# A greasy groove with charged edges: designing against an AcrR-family regulator

Some protein surfaces offer a binder one kind of chemistry. This one offers several, side by side. Leu25, Ala28 and Met29 form a greasy strip, with aromatic rings nearby at Tyr18, Phe19 and Tyr32. Around them sit charges: Lys22 on one side, and acidic residues such as Glu31, Glu35 and Glu70 elsewhere. A binder has to cover the grease without mishandling the charge.

The target is a DNA-binding transcriptional regulator of the AcrR family from Tindallia, possibly just one domain of it. Everything below, both structures and changes in binding, was computed by a model; none of it was measured in a laboratory.

Target sequence: MDAVAQEAEISKGGLLHYFKSKEALVKAMVEYTSESYREGVEQRVAHEELEKGMWTRSLIAETFEQAYDEEELNASFLMAVAMKPELLEPIKNAYKHWQQKIEKDGLDPIEASILRLAIDGLWMNKLMGLYQFDESLLHHVYERMIQKTMMMKPAIEEKKEEETKDE

The starting binder was an 89-residue miniprotein that met the target mainly through its helices 2 and 4.

Starting binder: MSRRRRRRRGSSAGSSGIDSILSRMVQEVLIILTKFFDGEMDDEDERILRSLLPEVEDLLEEAREKGSERHVELLEILLDVIKSLLASR

Co-folded model of the target and the binder:
């Protein structure tokens, strides 16, 4: 028992309640953020006209939109890591789900995964405040990533070598 | 040729503006919660919580009317924490 508990007359029950409240709020914020991101991606996919790459493009677009929203810096993620890594479980489940989607997106899954890793890096950079990218540069990076999903060849071999002779 | 029947059951109002508001409220409450643990919660922190309380209650009522489950879940926890902190005074 530390000096804070004695000075404030905080019982062991009071300390336990405080800790559970902090954990609950951090967990709730992690869950809220994960669900908000998922909803944004799904809405973008629903409005995609081109099926090929629609999940990859939607993930890119949603991540960049959230990166521009400076108010979405979420200290709760950092607190979850420091307190209890299990609080990140909804995010881990979402990452598995997104990886499965982009691997079946009709793009080269290696190239799509490179793009996914890049947006993960952008998100982590913003979350931890490691580097402040110039907005013009980020816009051009975004445009290039989107363009790649439009021009990328599928990895699927085209086993169309029919015996058709050209005529 | 599958024709999509659009379900009109829209989520009519989930705005990204509310996401920013909720994030700021959560951060502010977390700061005060930490101060409470350190024995440093003061009258100004209490005033902040009292001003947040009706805002959270209004947002929660609105979220319930719109059926926004993710907003309801977060707001209920936020409200419980605010009330617990205020009850500690």

## The strip around Leu25 and Tyr32

Step 1 changed valine 26 to tryptophan. Val26, on helix 2, packed against the target's Leu25 and Met29. The variant was predicted to be a weaker binder than the working design, which stayed as it was. The model gave no reliable placement for the new side chain. Tryptophan is far larger than valine, and the space there may be too small for it.

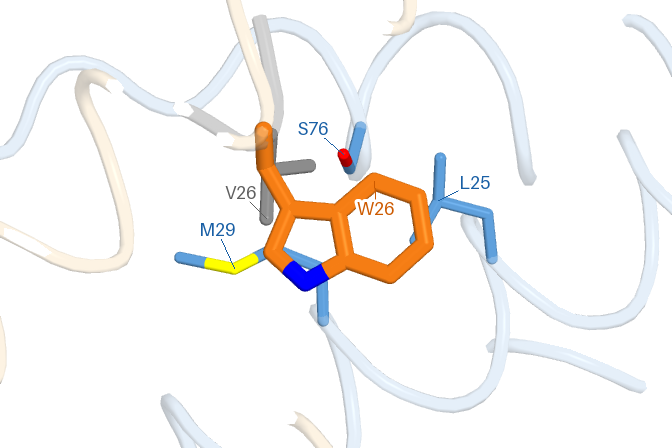
Valine 26 to tryptophan, laid onto the earlier design's pose, with the old side chain in gray, the new one in orange and the target's Leu25, Met29 and Ser76 in blue. Dashes in these pictures mark polar contacts in a single prediction; a bond that most other predictions lack is treated as absent in the text.

Step 2 changed leucine 22 to phenylalanine. Leu22, also on helix 2, lay against the target's Tyr32. Predicted affinity for the target decreased, and the substitution was dropped. The new contacts could not be read with confidence; the bulk of the ring may have been hard to fit.

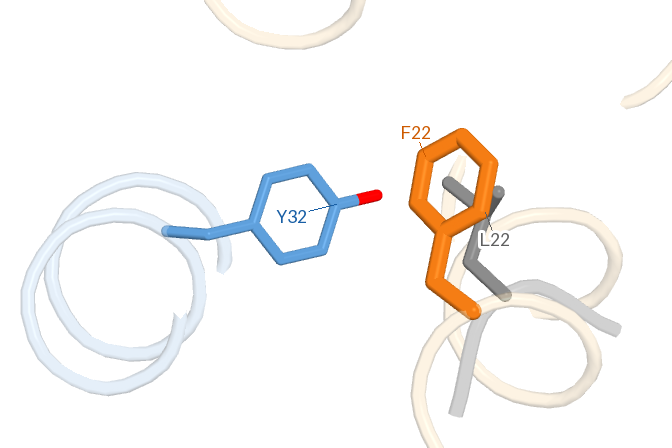
Leucine 22 to phenylalanine, beside the target's Tyr32.

## Helix 4, from Leu25 to His17

Step 3 paired leucine 78 to valine with serine 84 to isoleucine, both on helix 4. Leu78 packed on the target's Leu25, while Ser84 hydrogen-bonded to His17. With both included, the binder was expected to underperform the working design, so neither was kept. No dependable pose emerged. Isoleucine cannot make serine's side-chain hydrogen bond, a plausible cost, though the pair can't be separated.

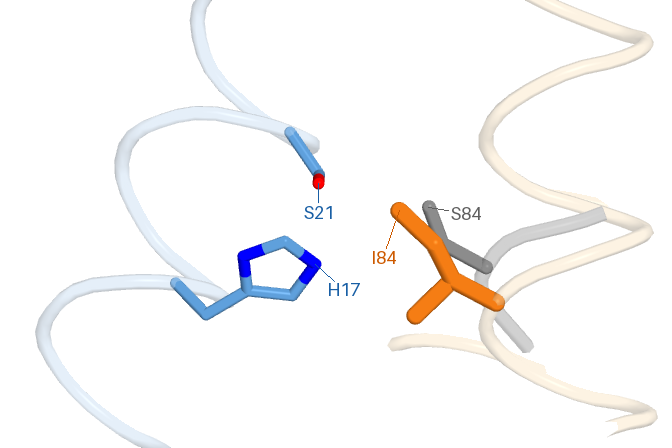
Serine 84 to isoleucine, with the target's His17 and Ser21.

Step 4 combined leucine 33 to valine on helix 2 with leucine 74 to alanine and leucine 78 to tyrosine on helix 4. Leu33 touched the target's Tyr18 and Lys22; Leu74 covered Ala28, Met29 and Tyr32; Leu78 met Leu25. The trio was predicted to worsen binding and was not carried forward. The modelled contacts were too uncertain to interpret, but two of the changes trimmed greasy side chains, which may have left less surface buried.

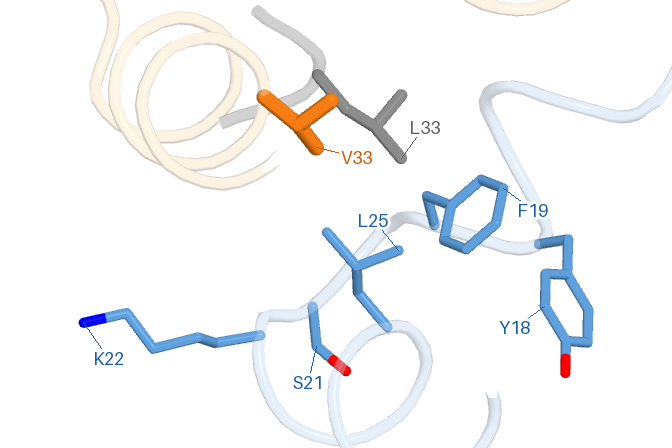
Leucine 33 to valine, with the target's Tyr18, Phe19, Ser21, Lys22 and Leu25.

## The edge beside the Glu70–Asn74 loop

Step 5 changed serine 23 to glutamine. Ser23, on helix 2, only grazed the target's Met29 and Leu73. This variant was predicted to be no different from the working design in binding, and serine stayed. The pose moved, and the longer glutamine packed against Met29 and Asn74. That extra contact apparently brought no net gain.

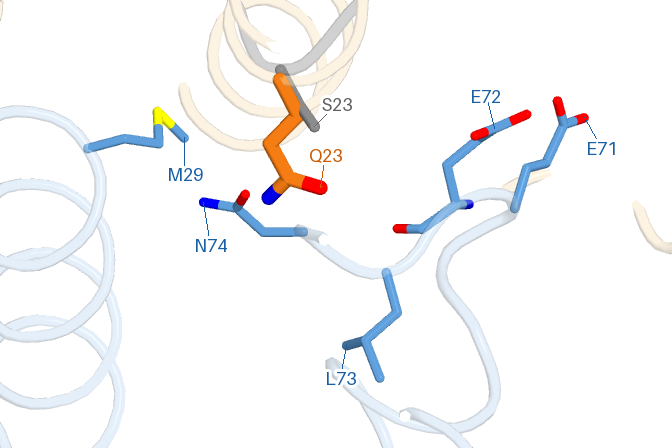
Serine 23 to glutamine, with the target's Met29, Glu71, Glu72, Leu73 and Asn74.

Step 6 joined serine 23 to leucine, leucine 30 to glutamine and leucine 74 to isoleucine. Ser23 had its same light contacts, Leu30 on helix 2 packed on the target's Leu25 and Met79, and Leu74 covered Ala28, Met29 and Tyr32. Modelled binding got worse, and all three were set aside. The new arrangement was not clear enough to trust. Putting a polar glutamine in place of Leu30 in a greasy spot may have hurt, but the trio doesn't isolate it.

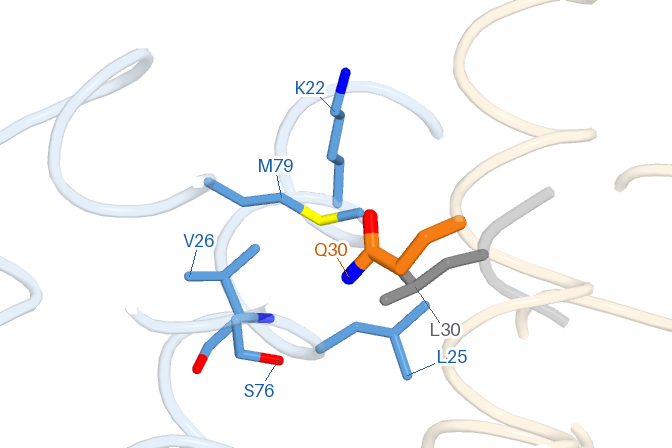
Leucine 30 to glutamine, with the target's Lys22, Leu25, Val26, Ser76 and Met79.

## Tyr32 and its acidic neighbors

Step 7 changed histidine 71 to arginine. His71, on helix 4, hydrogen-bonded to the target's Tyr32 and packed against it. As long as this substitution was included, the binder was predicted to outbind the working design, so Arg71 was carried forward. The pose shifted, yet arginine kept the same two kinds of contact with Tyr32. The contacts alone therefore don't explain the gain; arginine's positive charge may suit the acidic surroundings.

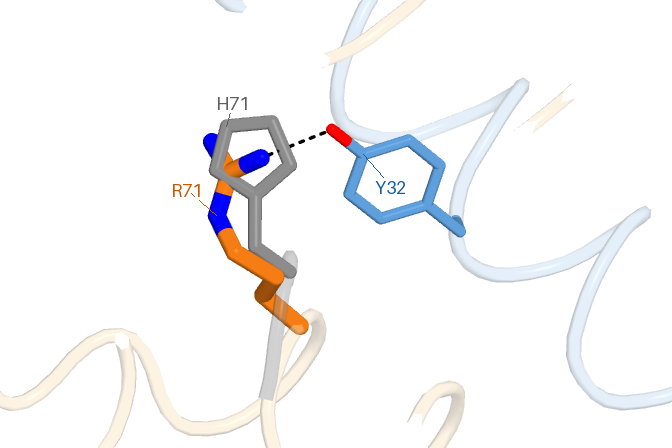
Histidine 71 to arginine, at the target's Tyr32.

## Deeper into the greasy strip

Step 8 combined leucine 30 to phenylalanine, isoleucine 77 to valine and serine 84 to leucine. In the working design, Leu30 touched the target's Leu25, Val26 and Met79; Ile77, on helix 4, packed on Ala24 and Leu25; and Ser84 hydrogen-bonded to His17 and, through its backbone, to Tyr18. Predicted affinity dropped sharply, and the set was rejected. No new contacts could be assigned confidently. Leucine in place of Ser84 would forfeit the side-chain hydrogen bond, one possible contributor among three.

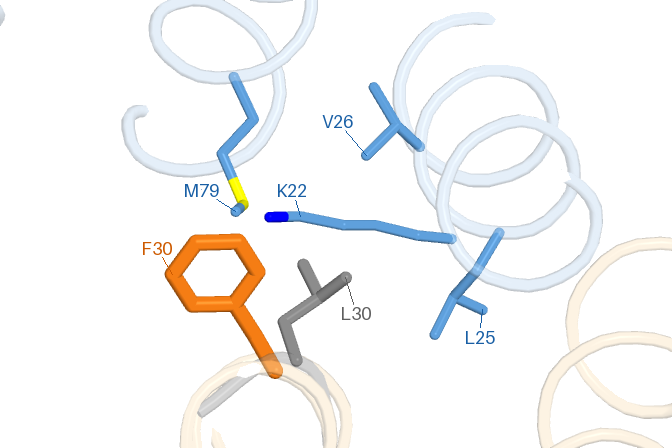
Leucine 30 to phenylalanine, laid onto the earlier design's pose, with the target's Lys22, Leu25, Val26 and Met79.

Step 9 paired leucine 33 to isoleucine with isoleucine 77 to asparagine. Leu33 packed on the target's Tyr18 and Lys22, and Ile77 on Ala24 and Leu25. The double variant was predicted to be a much weaker binder than the working design, which remained unchanged. Its pose was unreliable too. Asparagine is polar, and the greasy surface facing position 77 probably offers it little.

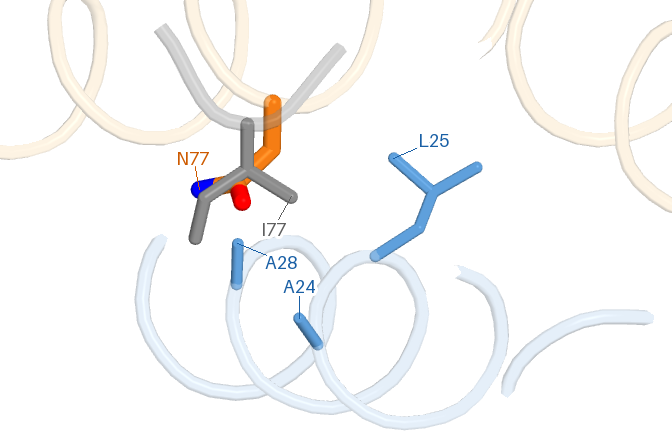
Isoleucine 77 to asparagine, with the target's Ala24, Leu25 and Ala28.

## Charge and polarity at the rims

Step 10 changed arginine 70 to leucine, leucine 78 to glutamate and leucine 85 to phenylalanine, all on helix 4. Arg70 formed a salt bridge with the target's Glu31 and packed on Glu31, Tyr32 and Glu35; Leu78 met Leu25; Leu85 met Tyr18. The trio was expected to bind less well and was not kept. In a shifted pose, Leu70 touched only Glu35, Glu78 still packed on Leu25, and Phe85 made only slight contact with Tyr18. Losing the salt bridge is a likely part of the cost.

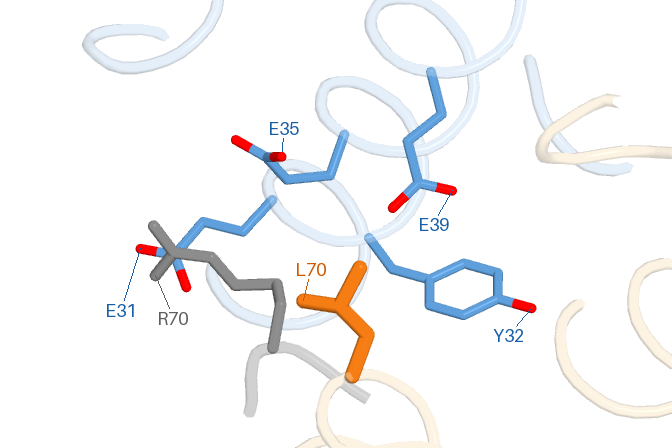
Arginine 70 to leucine, with the target's Glu31, Tyr32, Glu35 and Glu39.

Step 11 paired leucine 33 to glutamate with valine 81 to threonine. Leu33 packed on the target's Tyr18 and Lys22, while Val81, on helix 4, made slight contact with Ser21. Binding was predicted to track the working design closely, and neither substitution was adopted. Glu33 kept both packing contacts, and both new residues hydrogen-bonded to Ser21. Contacts from Val29, Ser84 and Leu85 disappeared, however, which may have offset those bonds.

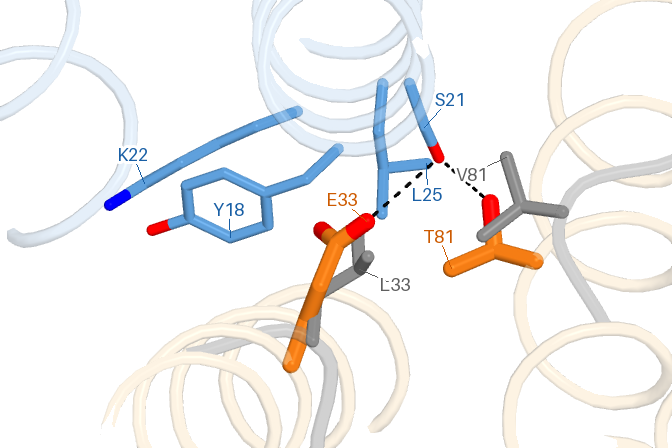
Leucine 33 to glutamate and valine 81 to threonine, with the target's Tyr18, Ser21, Lys22 and Leu25.

## From Tyr32 to the Tyr18 end

Step 12 paired leucine 74 to valine with leucine 85 to tyrosine. Leu74 covered the target's Ala28, Met29 and Tyr32, and Leu85 lay against Tyr18. The model predicted a large loss of binding, and the pair was discarded. It offered no trustworthy view of the replacements. Valine is smaller than leucine and may have covered less of the strip, though tyrosine 85 could equally be involved.

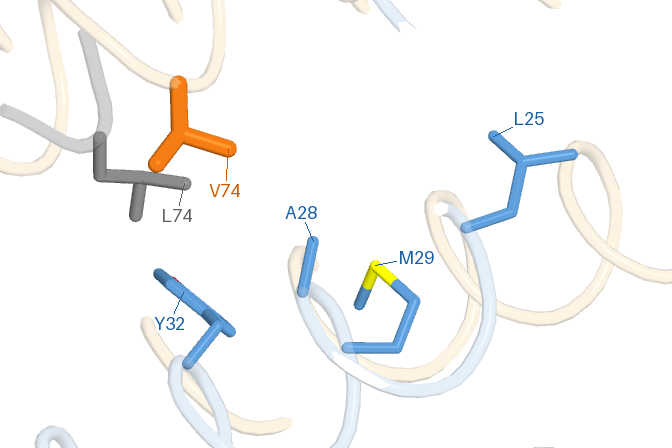
Leucine 74 to valine, with the target's Leu25, Ala28, Met29 and Tyr32.

Step 13 paired alanine 13 to leucine with phenylalanine 37 to leucine. Ala13, on helix 1, had no steady contact with the target; Phe37, on helix 2, packed on Leu15. Predicted affinity increased, and both substitutions entered the working design. The pose shifted: Leu37 now met Tyr18 and Phe19, while Leu13 still had no steady contact. Arg70 lost its salt bridge with Glu31. The new aromatic contacts may have helped, but the pair leaves the credit unsettled.

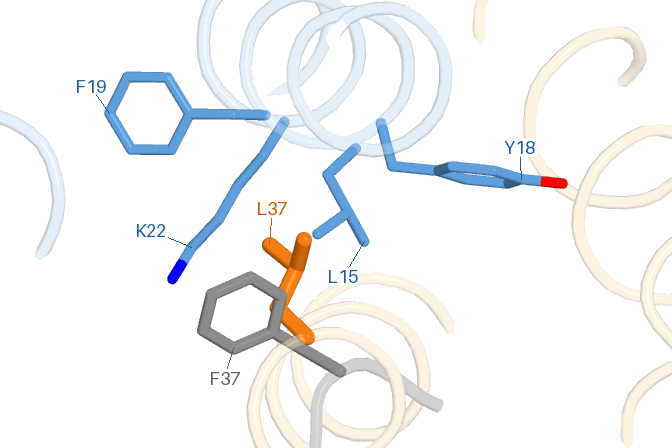
Phenylalanine 37 to leucine, with the target's Leu15, Tyr18, Phe19 and Lys22.

Step 14 paired phenylalanine 36 to leucine with leucine 74 to alanine. Phe36, on helix 2, packed on the target's Tyr18, and Leu74 covered Ala28, Met29 and Tyr32. This variant was predicted to fall far behind the working design and was dropped. Leu36 still met Tyr18, but Ala74 reached only Tyr32. Alanine's small side chain probably left part of the greasy strip uncovered, even though Leu22 gained contact with Met29.

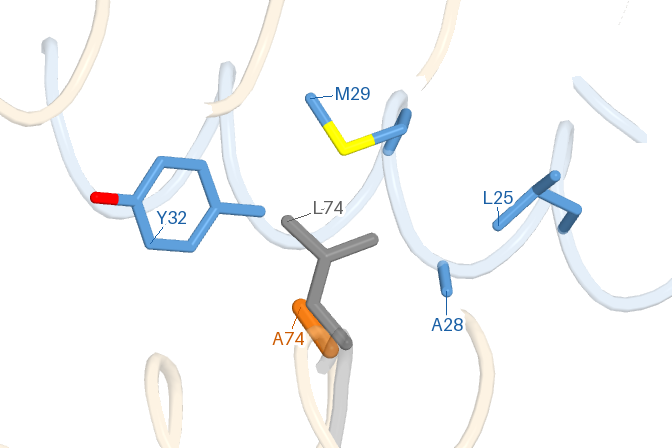
Leucine 74 to alanine, with the target's Leu25, Ala28, Met29 and Tyr32.

Step 15 combined serine 23 to asparagine, threonine 34 to aspartate and leucine 37 to phenylalanine, all on helix 2; the last restored the starting residue. Ser23 made light contact with the target's Met29 and Asn74, Thr34 hydrogen-bonded to Lys22, and Leu37 packed on Tyr18 and Phe19. Together they were predicted to improve binding, and all three were carried forward. Asn23 packed on Met29 and hydrogen-bonded to Glu70. Asp34 formed a salt bridge with Lys22 and hydrogen bonds to Tyr18 and Ser76. Phe37 touched Leu15, Tyr18 and Phe19. The opposite charges of Asp34 and Lys22 offer a sensible partial explanation, but no single change can claim the gain.

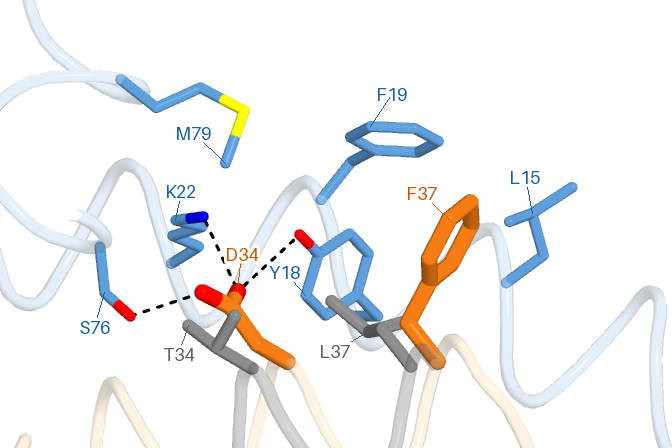
Leucine 37 to phenylalanine and threonine 34 to aspartate, with the target's Leu15, Tyr18, Phe19, Lys22, Ser76 and Met79.

## Helix 2 beside Tyr32

Step 16 changed leucine 22 to proline. Leu22 packed on the target's Tyr32. The variant was predicted to bind far more weakly than the working design, so leucine stayed. Pro22 scarcely met Tyr32, and the shifted pose lost Asp19's hydrogen bond to Ser36 and Gln27's contacts with Glu72 and Leu73. Proline tends to disrupt helices, which may explain why the damage spread.

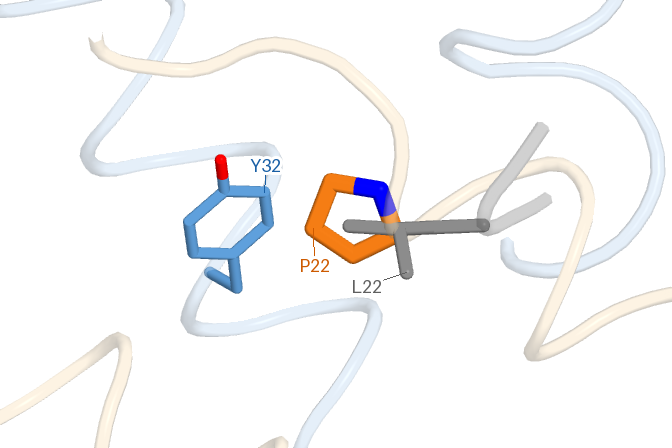
Leucine 22 to proline, beside the target's Tyr32.

## What this target wants from a binder

The design from step 15 finished as the best of the run, with predicted binding far better than the start. It differed from the starting binder by leucine 13, asparagine 23, aspartate 34 and arginine 71.

Final binder: MSRRRRRRRGSSLGSSGIDSILNRMVQEVLIILDKFFDGEMDDEDERILRSLLPEVEDLLEEAREKGSERRVELLEILLDVIKSLLASR

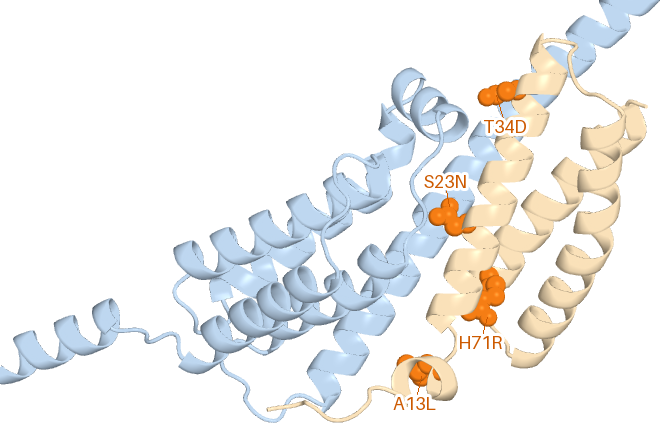
The whole final complex, with the target in pale blue, the binder in pale orange and the side chains that differ from the start as orange spheres.

The predictions favor a greasy center that fits closely. On helix 2, Leu22 and Val26 cover Tyr32, Leu25 and Met29; single changes to phenylalanine or proline at 22, and to tryptophan at 26, were all predicted to hurt. On helix 4, Leu74, Ile77 and Leu78 continue that cover. Every set that altered them lost ground, though always alongside other changes, so the evidence for each is suggestive. The same caution applies to Leu30.

Around the center, the predictions favor polar groups matched to their neighbors. Arginine at 71 has the clearest support, having been tested alone beside Tyr32. Aspartate at 34 suits Lys22, and asparagine at 23 reaches Glu70, but both arrived together with Phe37. Position 37 accepted either leucine or phenylalanine within improving sets, so its preference remains open. Position 33 tolerated glutamate when threonine 81 came with it.

What to avoid, on this evidence, is oversized residues at 22 and 26, proline within helix 2, and shortened or polar side chains against the greasy strip. Replacing Arg70 near the acidic residues, or Ser84 near His17, also looks risky, though neither was tested alone. Glu73 still sits close to the target's Glu31, a pairing of like charges that no step examined.